This site asks an antibody to handle charge and grease together. On the target, the bacterial UPF0102 protein ACD_41C00052G0003, arginine and lysine side chains lie among aromatic and aliphatic ones, across strands, loops and helices. Covering the nonpolar surface risks cutting those charges off from water.

Target sequence: MYQRHMTGKRGEDQAVEYLTQHGYAILERNWFKRIGEIDIIARKGDVIYFFEVKTRSGLKYGHPFEAISQYRIRMIKRLGAVYVSDHQLSYRALAVGAIGIVGKQLTCLPNVDIVS

Starting antibody Fv: VH: EVQLVESGPALVKPTQTLTLTCSFSGFSLKTEVFIASWIRQPPGKALEWLALILSDENNDYITYSSSLKTRLTISKDTSKSQVVLTMTNMDPVDTATYYCARSSETSSNKNGDGFLWGRGTLVTVSS VL: QPVLTQPPSASGTPGQRVTISCSGSSSNFEDLFISWYQQVPGTAPKLLIYGYKKRPSGVPDRFSGSKSATSASLAISGLQSEDEADYYCAAVDFGENLTEVFGGGTKLTVL

The two are predicted to dock like this:
Amino acid sequence: MYQRHMTGKRGEDQAVEYLTQHGYAILERNWFKRIGEIDIIARKGDVIYFFEVKTRSGLKYGHPFEAISQYRIRMIKRLGAVYVSDHQLSYRALAVGAIGIVGKQLTCLPNVDIVS
Amino acid sequence: EVQLVESGPALVKPTQTLTLTCSFSGFSLKTEVFIASWIRQPPGKALEWLALILSDENNDYITYSSSLKTRLTISKDTSKSQVVLTMTNMDPVDTATYYCARSSETSSNKNGDGFLWGRGTLVTVSS
Amino acid sequence: QPVLTQPPSASGTPGQRVTISCSGSSSNFEDLFISWYQQVPGTAPKLLIYGYKKRPSGVPDRFSGSKSATSASLAISGLQSEDEADYYCAAVDFGENLTEVFGGGTKLTVL
């Protein structure tokens, strides 16, 4: 069973709740196309964020942020550009973010890479 | 509804330049976000990716197979609803069925339904 | 530039479950977004599976996909004679350039 990037519904719901409480408007969840996927797309002010959500499950990875590769970042940036173009969104900046969940603890890094 | 049709010569002589056209109907190349790809298949052999164009609102992003990069050019003509592939210096080993394919990345496509292949066109390279 | 390796052939009898594998180099395979195509002889390929496990509209649920860190699998349950075809795994690679790659194909014979 492949579990490295799986996000449970519970973990995604926790991430959405956190983001909503912190002033983000959720634009999309589980945006999934032939070429790839983005877990959460959100807006805060004039910035659009593409979030990778990771949870610590029975797997023996370190902190979730250690699994975000340059390859994943390139994928998310390309897919994010497709999303904003398709939806004709206006923005000042695009950002790739990460949300790590270990039990009930949630860590959000909203700017692991910024595209202007 | 959305259709892709490949067209071009059935026979090409060695050293000539091949020009293939993928014509789209039911789909606007000007207003849609999409990927168009060219793939070939020599008789009895595997599929081989050649090139793609990702049409983004601001720019066209183009990439080529690394082994064929110097021989390939892909372009888009929105007024004719066409994507065009040229391949220079044709050789008998380039004999294949050539396919165009399109991936629509709009919010209106359903569960991968936006990915379509043309029926292919056989190009024979022979004296 | 990932290389996708498939067995050249597979076979089964009607009603059986058949699995076709697709393996690649360990360094980037884990992150590849694997697709599967069916090609009936004389026709263009058709998308069966994308995102390693998702089915487009119209593809029966007896076709399923899965993936591990080093391999992907297409499974066909309740095998039928019309499933006799060539099957290709493929990936979109987000390396320095966006590219596509195809496996060598697997010829499935229904006995």
């Amino acid at each position: 069973m492949y579990q490295r990037h799986m996000t449970g519904k519970r973990g995604e719901d926790q991430a959405v709740e956190y983001l909503t409480q912190h002033g983000y408007a959720i634009l999309e969840r589980n945006w999934f196309k032939r070429i790839g996927e983005i877990d959460i797309i959100a807006r805060k002010g004039d910035v659009i964020y593409f979030f990778e959500v990771k949870t610590r499950s029975g797997l023996k990875y370190g902190h979730p942020f250690e699994a975000i590769s340059q390859y994943r970042i390139r994928m998310i940036k390309r897919l994010g550009a497709v999303y904003v173009s398709d939806h004709q969104l206006s923005y000042r900046a695009l950002a790739v973010g990460a949300i790590g969940i270990v039990g009930k603890q949630l860590t959000c890094l909203p700017n692991v890479d910024i595209v202007s | 509804e959305v259709q892709l049709v490949e067209s071009g010569p059935a026979l090409v002589k060695p050293t000539q330049t091949l020009t293939l056209t993928c014509s789209f109907s039911g789909f606007s190349l000007k207003t849609e976000v999409f990927i168009a790809s060219w793939i070939r298949q020599p008789p009895g052999k595997a599929l081989e990716w050649l090139a793609l164009i990702l049409s983004d609102e601001n720019n066209d992003y183009i990439t080529y197979s690394s082994s064929l990069k110097t021989r390939l050019t892909i372009s888009k003509d929105t007024s004719k609803s066409q994507v065009v592939l040229t391949m220079t210096n044709m050789d008998p080993v380039d004999t294949a069925t050539y396919y165009c394919a399109r991936s629509s990345e709009t919010s209106s496509n359903k569960n991968g339904d936006g990915f379509l292949w043309g029926r292919g066109t056989l190009v024979t390279v022979s004296s | 530039q990932p290389v996708l390796t498939q067995p050249p052939s597979a076979s089964g009898t009607p009603g059986q479950r058949v699995t076709i594998s697709c393996s690649g180099s360990s360094s980037n395979f884990e992150d590849l977004f694997i697709s599967w195509y069916q090609q009936v002889p004389g026709t263009a390929p058709k998308l069966l599976i994308y995102g390693y496990k998702k089915r487009p509209s119209g593809v029966p649920d007896r076709f399923s996909g899965s993936k591990s860190a080093t391999s992907a699998s297409l499974a066909i349950s309740g095998l039928q004679s019309e499933d006799e075809a060539d099957y290709y795994c493929a990936a979109v690679d987000f390396g320095e350039n966006l590219t596509e790659v195809f496996g060598g194909g697997t010829k499935l014979t229904v006995l």

Numbering is sequential along each chain. All structures and effects described here are computed, not measured, and real binding may differ.

## Mutant 1: light-chain E100S

Light-chain E100, in CDR-L3, forms a salt bridge with target R34. E100S is predicted to make the antibody bind far worse, so the starting design stays. The mutant cannot be placed reliably on the target. Serine is short and neutral, and probably leaves the arginine without its countercharge.

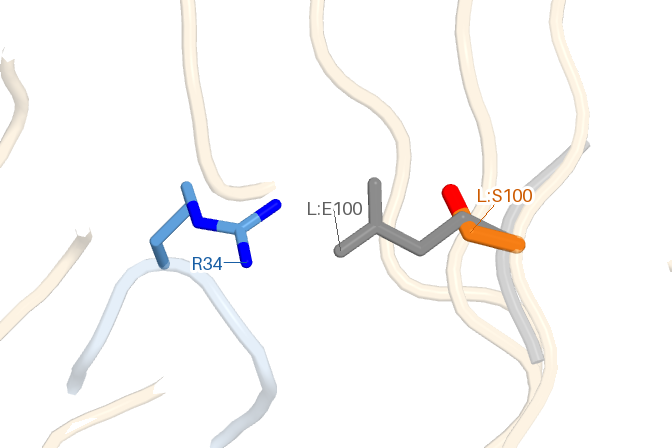
Light-chain E100S is overlaid on the earlier pose beside target R34, with the old side chain gray, the new one orange and the target blue. Only one of the repeated predictions is pictured each time, with dashes for its possible hydrogen bonds; the text goes by what most predictions agree on, which may be fewer bonds.

## Mutant 2: light-chain S35R

Light-chain S35, in CDR-L1, only grazes target R34. In the presence of S35R, predicted binding appears greatly diminished, and the substitution is dropped. No dependable pose emerges. A long cation here plausibly both crowds and repels the target arginine.

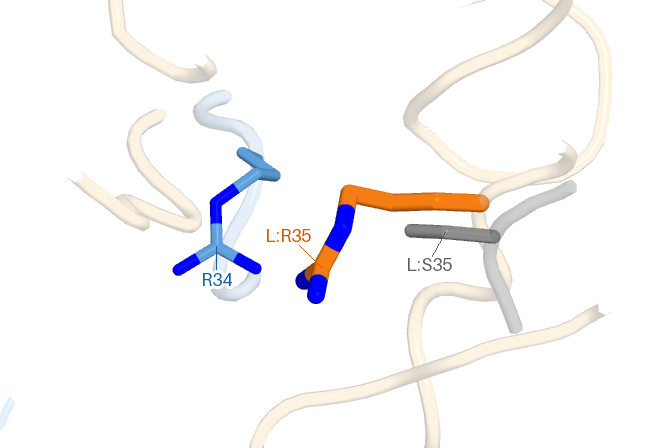
Light-chain S35R is overlaid on the earlier pose beside target R34.

## Mutant 3: heavy-chain S103P + light-chain Y50F + V92I + G95S

Heavy-chain S103 hydrogen-bonds to target R34, and light-chain framework Y50 lies against target F32, K33 and R34. In CDR-L3, V92 touches target I35, while the G95 backbone hydrogen-bonds to target R74. This variant is expected to bind far worse and is set aside. Its placement is uncertain. Removing hydroxyl groups near target R34 may matter, but no substitution can be blamed individually.

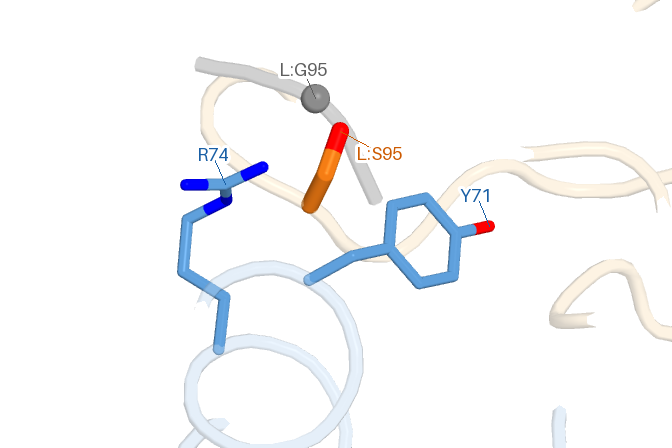
Light-chain G95S is overlaid on the earlier pose near target Y71 and R74.

## Mutant 4: light-chain F33L

Light-chain F33, in CDR-L1, covers target F32, R34, I35, G36 and E37. F33L makes the antibody bind better in the prediction, giving the best design so far. Leucine keeps these contacts except R34. The pose shifts, bringing heavy-chain V33, I35 and Y61 against target R78, M75 and Y71, respectively. The smaller side chain may help by letting this design settle differently.

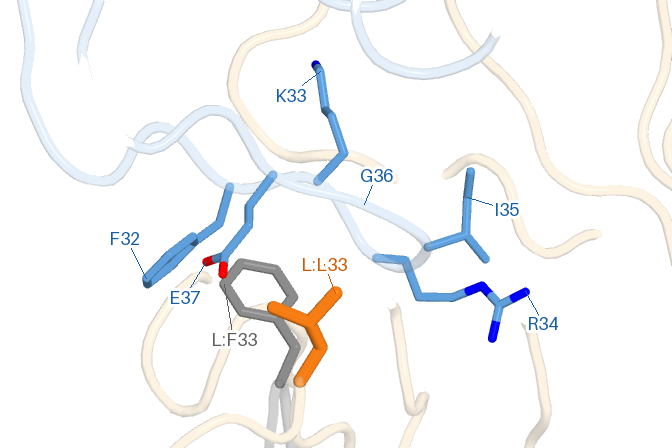
Light-chain F33L is shown in the new pose with target F32 through E37.

## Mutant 5: heavy-chain F115L + light-chain L33Y + Y52W + L98M

Heavy-chain F115 rests on target R34. Light-chain L33 meets target F32 and I35 through E37, while light-chain Y52 and L98 touch target F32 and Y71, respectively. With these substitutions, modelled binding appears sharply diminished, and none is kept. In a shifted pose, the new L115 and W52 retain their partners, Y33 trades target I35 for M75, and M98 moves to target R78. Heavy-chain I35 loses target I35 and M75, suggesting poorer nonpolar packing without identifying which substitution causes it.

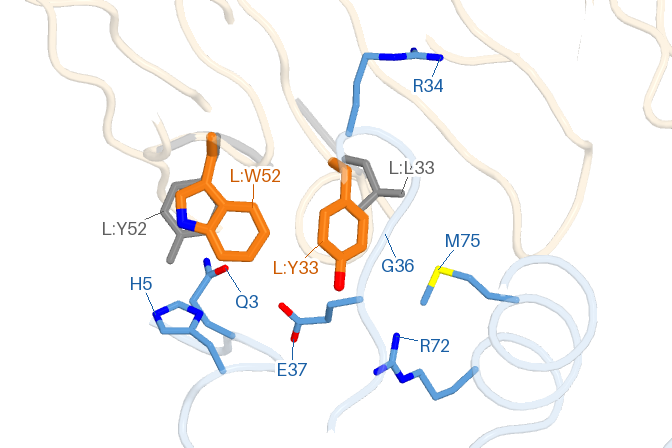
Light-chain L33Y + Y52W are shown with target residues including R34, G36, E37 and M75.

## Mutant 6: light-chain F94N

Light-chain F94, in CDR-L3, contacts target G36, E37, Y71, R72 and M75, and its backbone hydrogen-bonds to R72. The F94N variant is predicted to bind worse, so phenylalanine stays. Asparagine hydrogen-bonds to target Y71 and the target I35 backbone, but the pose moves and heavy-chain S103 loses its bond to target R34. In this background, the new bonds apparently do not repay the lost contacts.

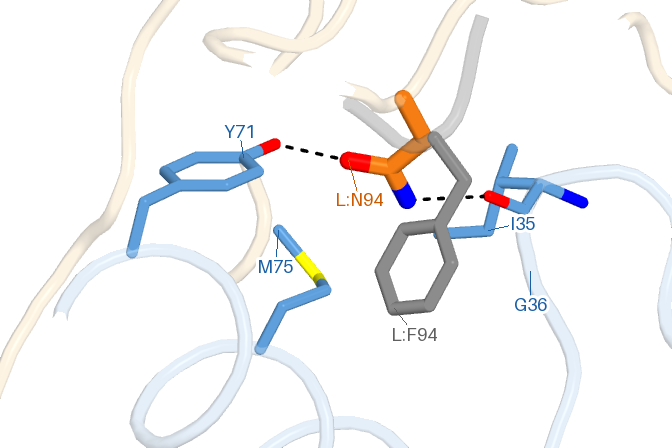
Light-chain F94N is shown with target I35, G36, Y71 and M75.

## Mutant 7: heavy-chain T31S

Heavy-chain T31, in CDR-H1, has no consistent contact with the target. T31S is computed to make the antibody bind better, and joins light-chain F33L in the best design so far. Serine makes no lasting contact either, so local contacts do not explain the gain. The effect may be indirect: heavy-chain E105 gains a hydrogen bond to the target R34 backbone, and the heavy-chain T106 backbone bonds to target R78.

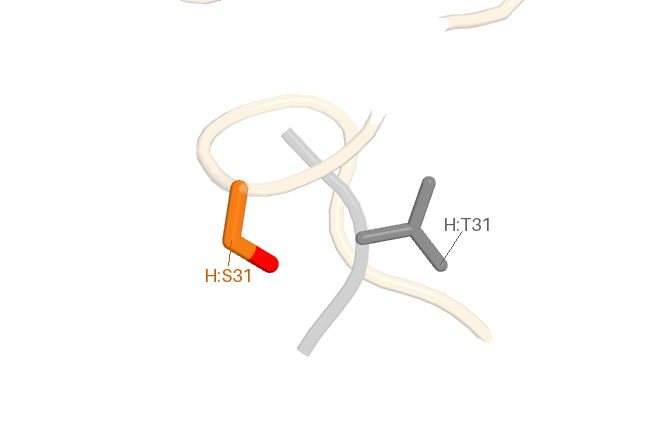
Heavy-chain T31S is shown with no target residue near enough to draw.

## Mutant 8: heavy-chain N59D

Heavy-chain N59, in CDR-H2, leans on target R74. In the presence of N59D, predicted binding appears essentially unaffected, and the best design so far stands. Aspartate forms a salt bridge and a backbone hydrogen bond with target R74. However, light-chain E96 now approaches target E66, and their repulsion may offset the benefit.

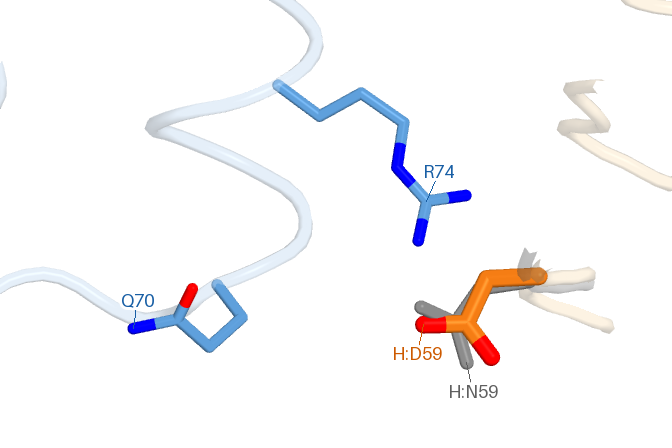
Heavy-chain N59D is shown with target Q70 and R74.

## Mutant 9: heavy-chain N59W + light-chain E96Y + N97M + L98I

Heavy-chain N59 contacts target R74. In CDR-L3, L98 sits against target Y71, which E96 and N97 only brush; E96 also skims target S69. This variant is expected to bind far worse and is discarded. There is no trustworthy pose to interpret. The added aromatic bulk may fit poorly, but the individual effects cannot be separated.

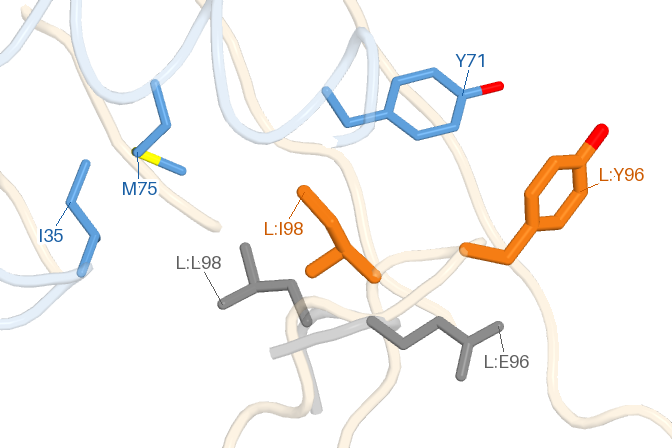
Light-chain L98I + E96Y are shown with target I35, Y71 and M75.

## Mutant 10: heavy-chain F115M

Heavy-chain F115, in CDR-H3, lies against target R34. F115M makes the antibody bind worse in the prediction and is not adopted. Methionine still reaches the arginine, but the heavy-chain T106 backbone loses its bond to target R78. An aromatic face may support the arginine better, at least in this pose.

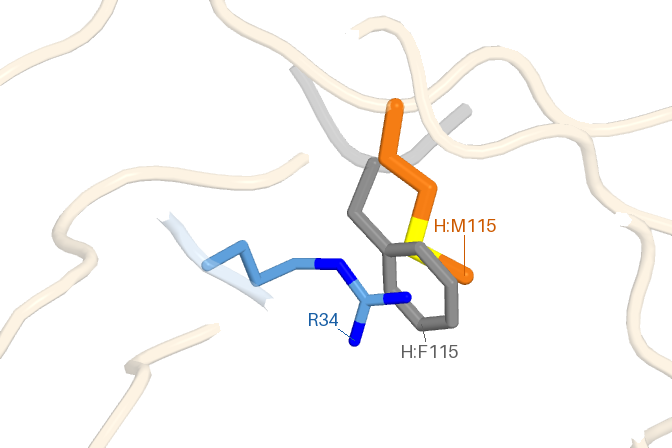
Heavy-chain F115M is shown with target R34.

## Mutant 11: heavy-chain N59D + S104V + E105S + light-chain F94N

Heavy-chain N59 touches target R74. In CDR-H3, S104 has no regular partner, while E105 lies along target K33 through I35 and hydrogen-bonds to that backbone. Light-chain F94 spans target G36, E37, Y71, R72 and M75. With these substitutions, predicted binding appears enhanced, and all enter the best design so far.

The pose shifts, and heavy-chain D59 forms salt bridges with target R74 and R78. Heavy-chain V104 and S105 make only glancing contact, while heavy-chain V33 settles on target A81, V82 and S85. Light-chain N94 again hydrogen-bonds to target Y71 and the target I35 backbone. Neither N59D nor F94N helps when tried singly, so the gain may reflect cooperation or the CDR-H3 substitutions, which are not tested alone.

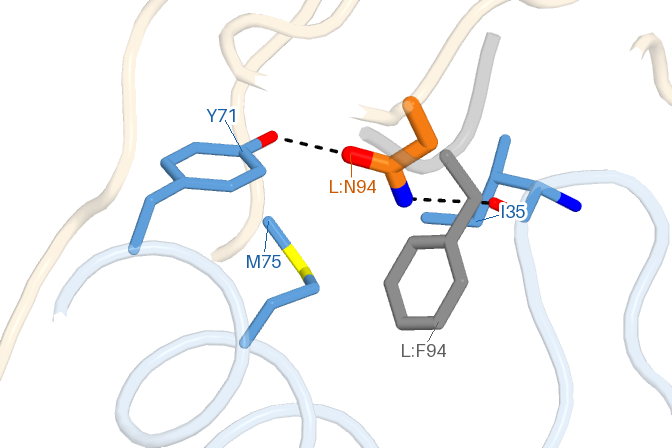
Light-chain F94N is shown in the new pose with target I35, Y71 and M75.

## Mutant 12: light-chain N97K

Light-chain N97, in CDR-L3, scarcely reaches target Y71. The N97K variant is predicted to bind about equally and is not retained. Lysine stays just as peripheral, which probably explains the tolerance. The heavy-chain N111 backbone loses its bond to target W31 at little apparent cost.

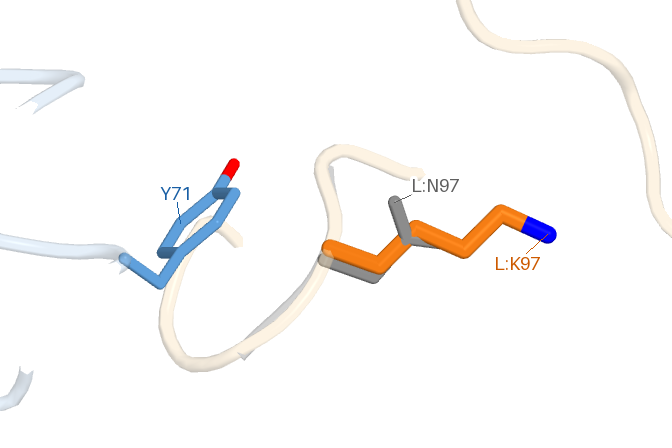
Light-chain N97K is shown with target Y71.

## Mutant 13: heavy-chain E57P + F115M + light-chain L33F + G95S

Heavy-chain E57, in CDR-H2, has no stable target contact, and heavy-chain F115 rests on target R34. Light-chain L33 touches target I35, and light-chain G95 grazes target S69 and Y71. Together the substitutions leave computed binding about the same, and none is carried forward. Only the restored light-chain F33 gains partners, adding target F32, G36 and E37. The bond from heavy-chain N111 to target W31 is again lost. The earlier preferences for light-chain L33 and heavy-chain F115 may depend on the pose, or be masked here.

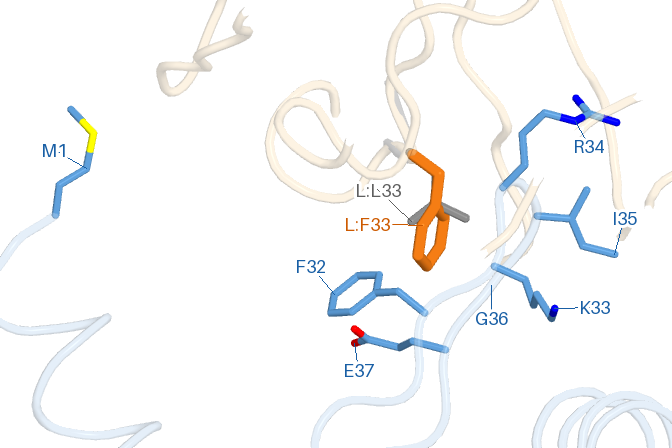
Light-chain L33F is shown with target M1 and F32 through E37.

## Mutant 14: heavy-chain N111L + light-chain D31Y + G51L + E100Q

Heavy-chain N111, in CDR-H3, hydrogen-bonds to target E28, H87 and, through its backbone, W31. Light-chain D31 brushes target Q3 and R4, light-chain G51 skims target F32, and light-chain E100 pairs with target R34. With these substitutions, predicted binding appears greatly diminished, and the set is rejected. No reliable pose results. Losing the charge opposite target R34 echoes mutant 1, although lost hydrogen bonds and added bulk could also contribute.

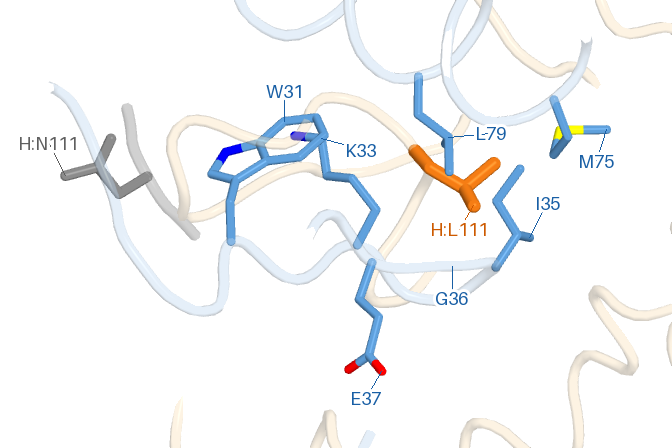
Heavy-chain N111L is overlaid on the earlier pose with target residues including W31, K33 and I35.

## What this target wants

The best design overall is mutant 11, predicted to bind far better than the start, with a confidently modelled interface. It carries heavy-chain T31S + N59D + S104V + E105S and light-chain F33L + F94N.

Final sequence: VH: EVQLVESGPALVKPTQTLTLTCSFSGFSLKSEVFIASWIRQPPGKALEWLALILSDENDDYITYSSSLKTRLTISKDTSKSQVVLTMTNMDPVDTATYYCARSVSTSSNKNGDGFLWGRGTLVTVSS VL: QPVLTQPPSASGTPGQRVTISCSGSSSNFEDLLISWYQQVPGTAPKLLIYGYKKRPSGVPDRFSGSKSATSASLAISGLQSEDEADYYCAAVDNGENLTEVFGGGTKLTVL

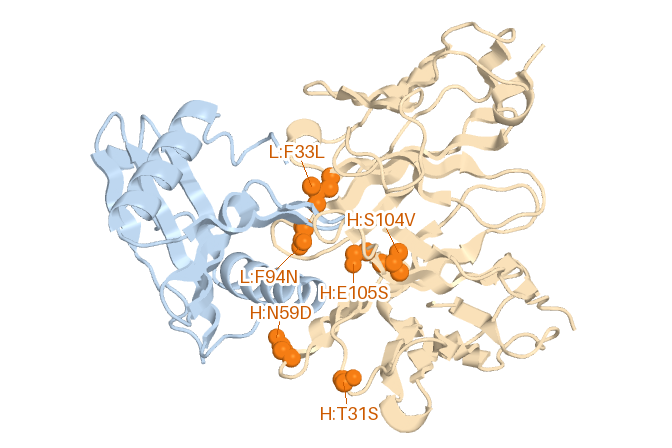
The final complex is shown with the target pale blue, the binder pale orange and side chains that differ from the start as orange spheres.

The predictions favor, above all, a charge-matched pocket for target R34. Light-chain E100 supplies the carboxylate, light-chain Y37 a hydrogen bond, and light-chain Y50 and heavy-chain F115 aromatic packing, though methionine can replace the latter in one combination. Target I35 takes aliphatic cover from light-chain L33, V92 and L98 and heavy-chain I35.

Around that core, the favored design sets heavy-chain D59 against target R74 and R78, and heavy-chain D113 against target K33. Heavy-chain Y61 and light-chain N94 hydrogen-bond to target Y71, heavy-chain N111 offers an amide to target E28 and H87, and heavy-chain V33 and L54 give the helix nonpolar contact.

The predictions disfavor removing the acid opposite target R34 or placing a bulky cation beside it. Sets that add several large side chains also fare poorly. A new salt bridge or hydrogen bond does not ensure a predicted gain, so polar substitutions are best judged in the design that will carry them.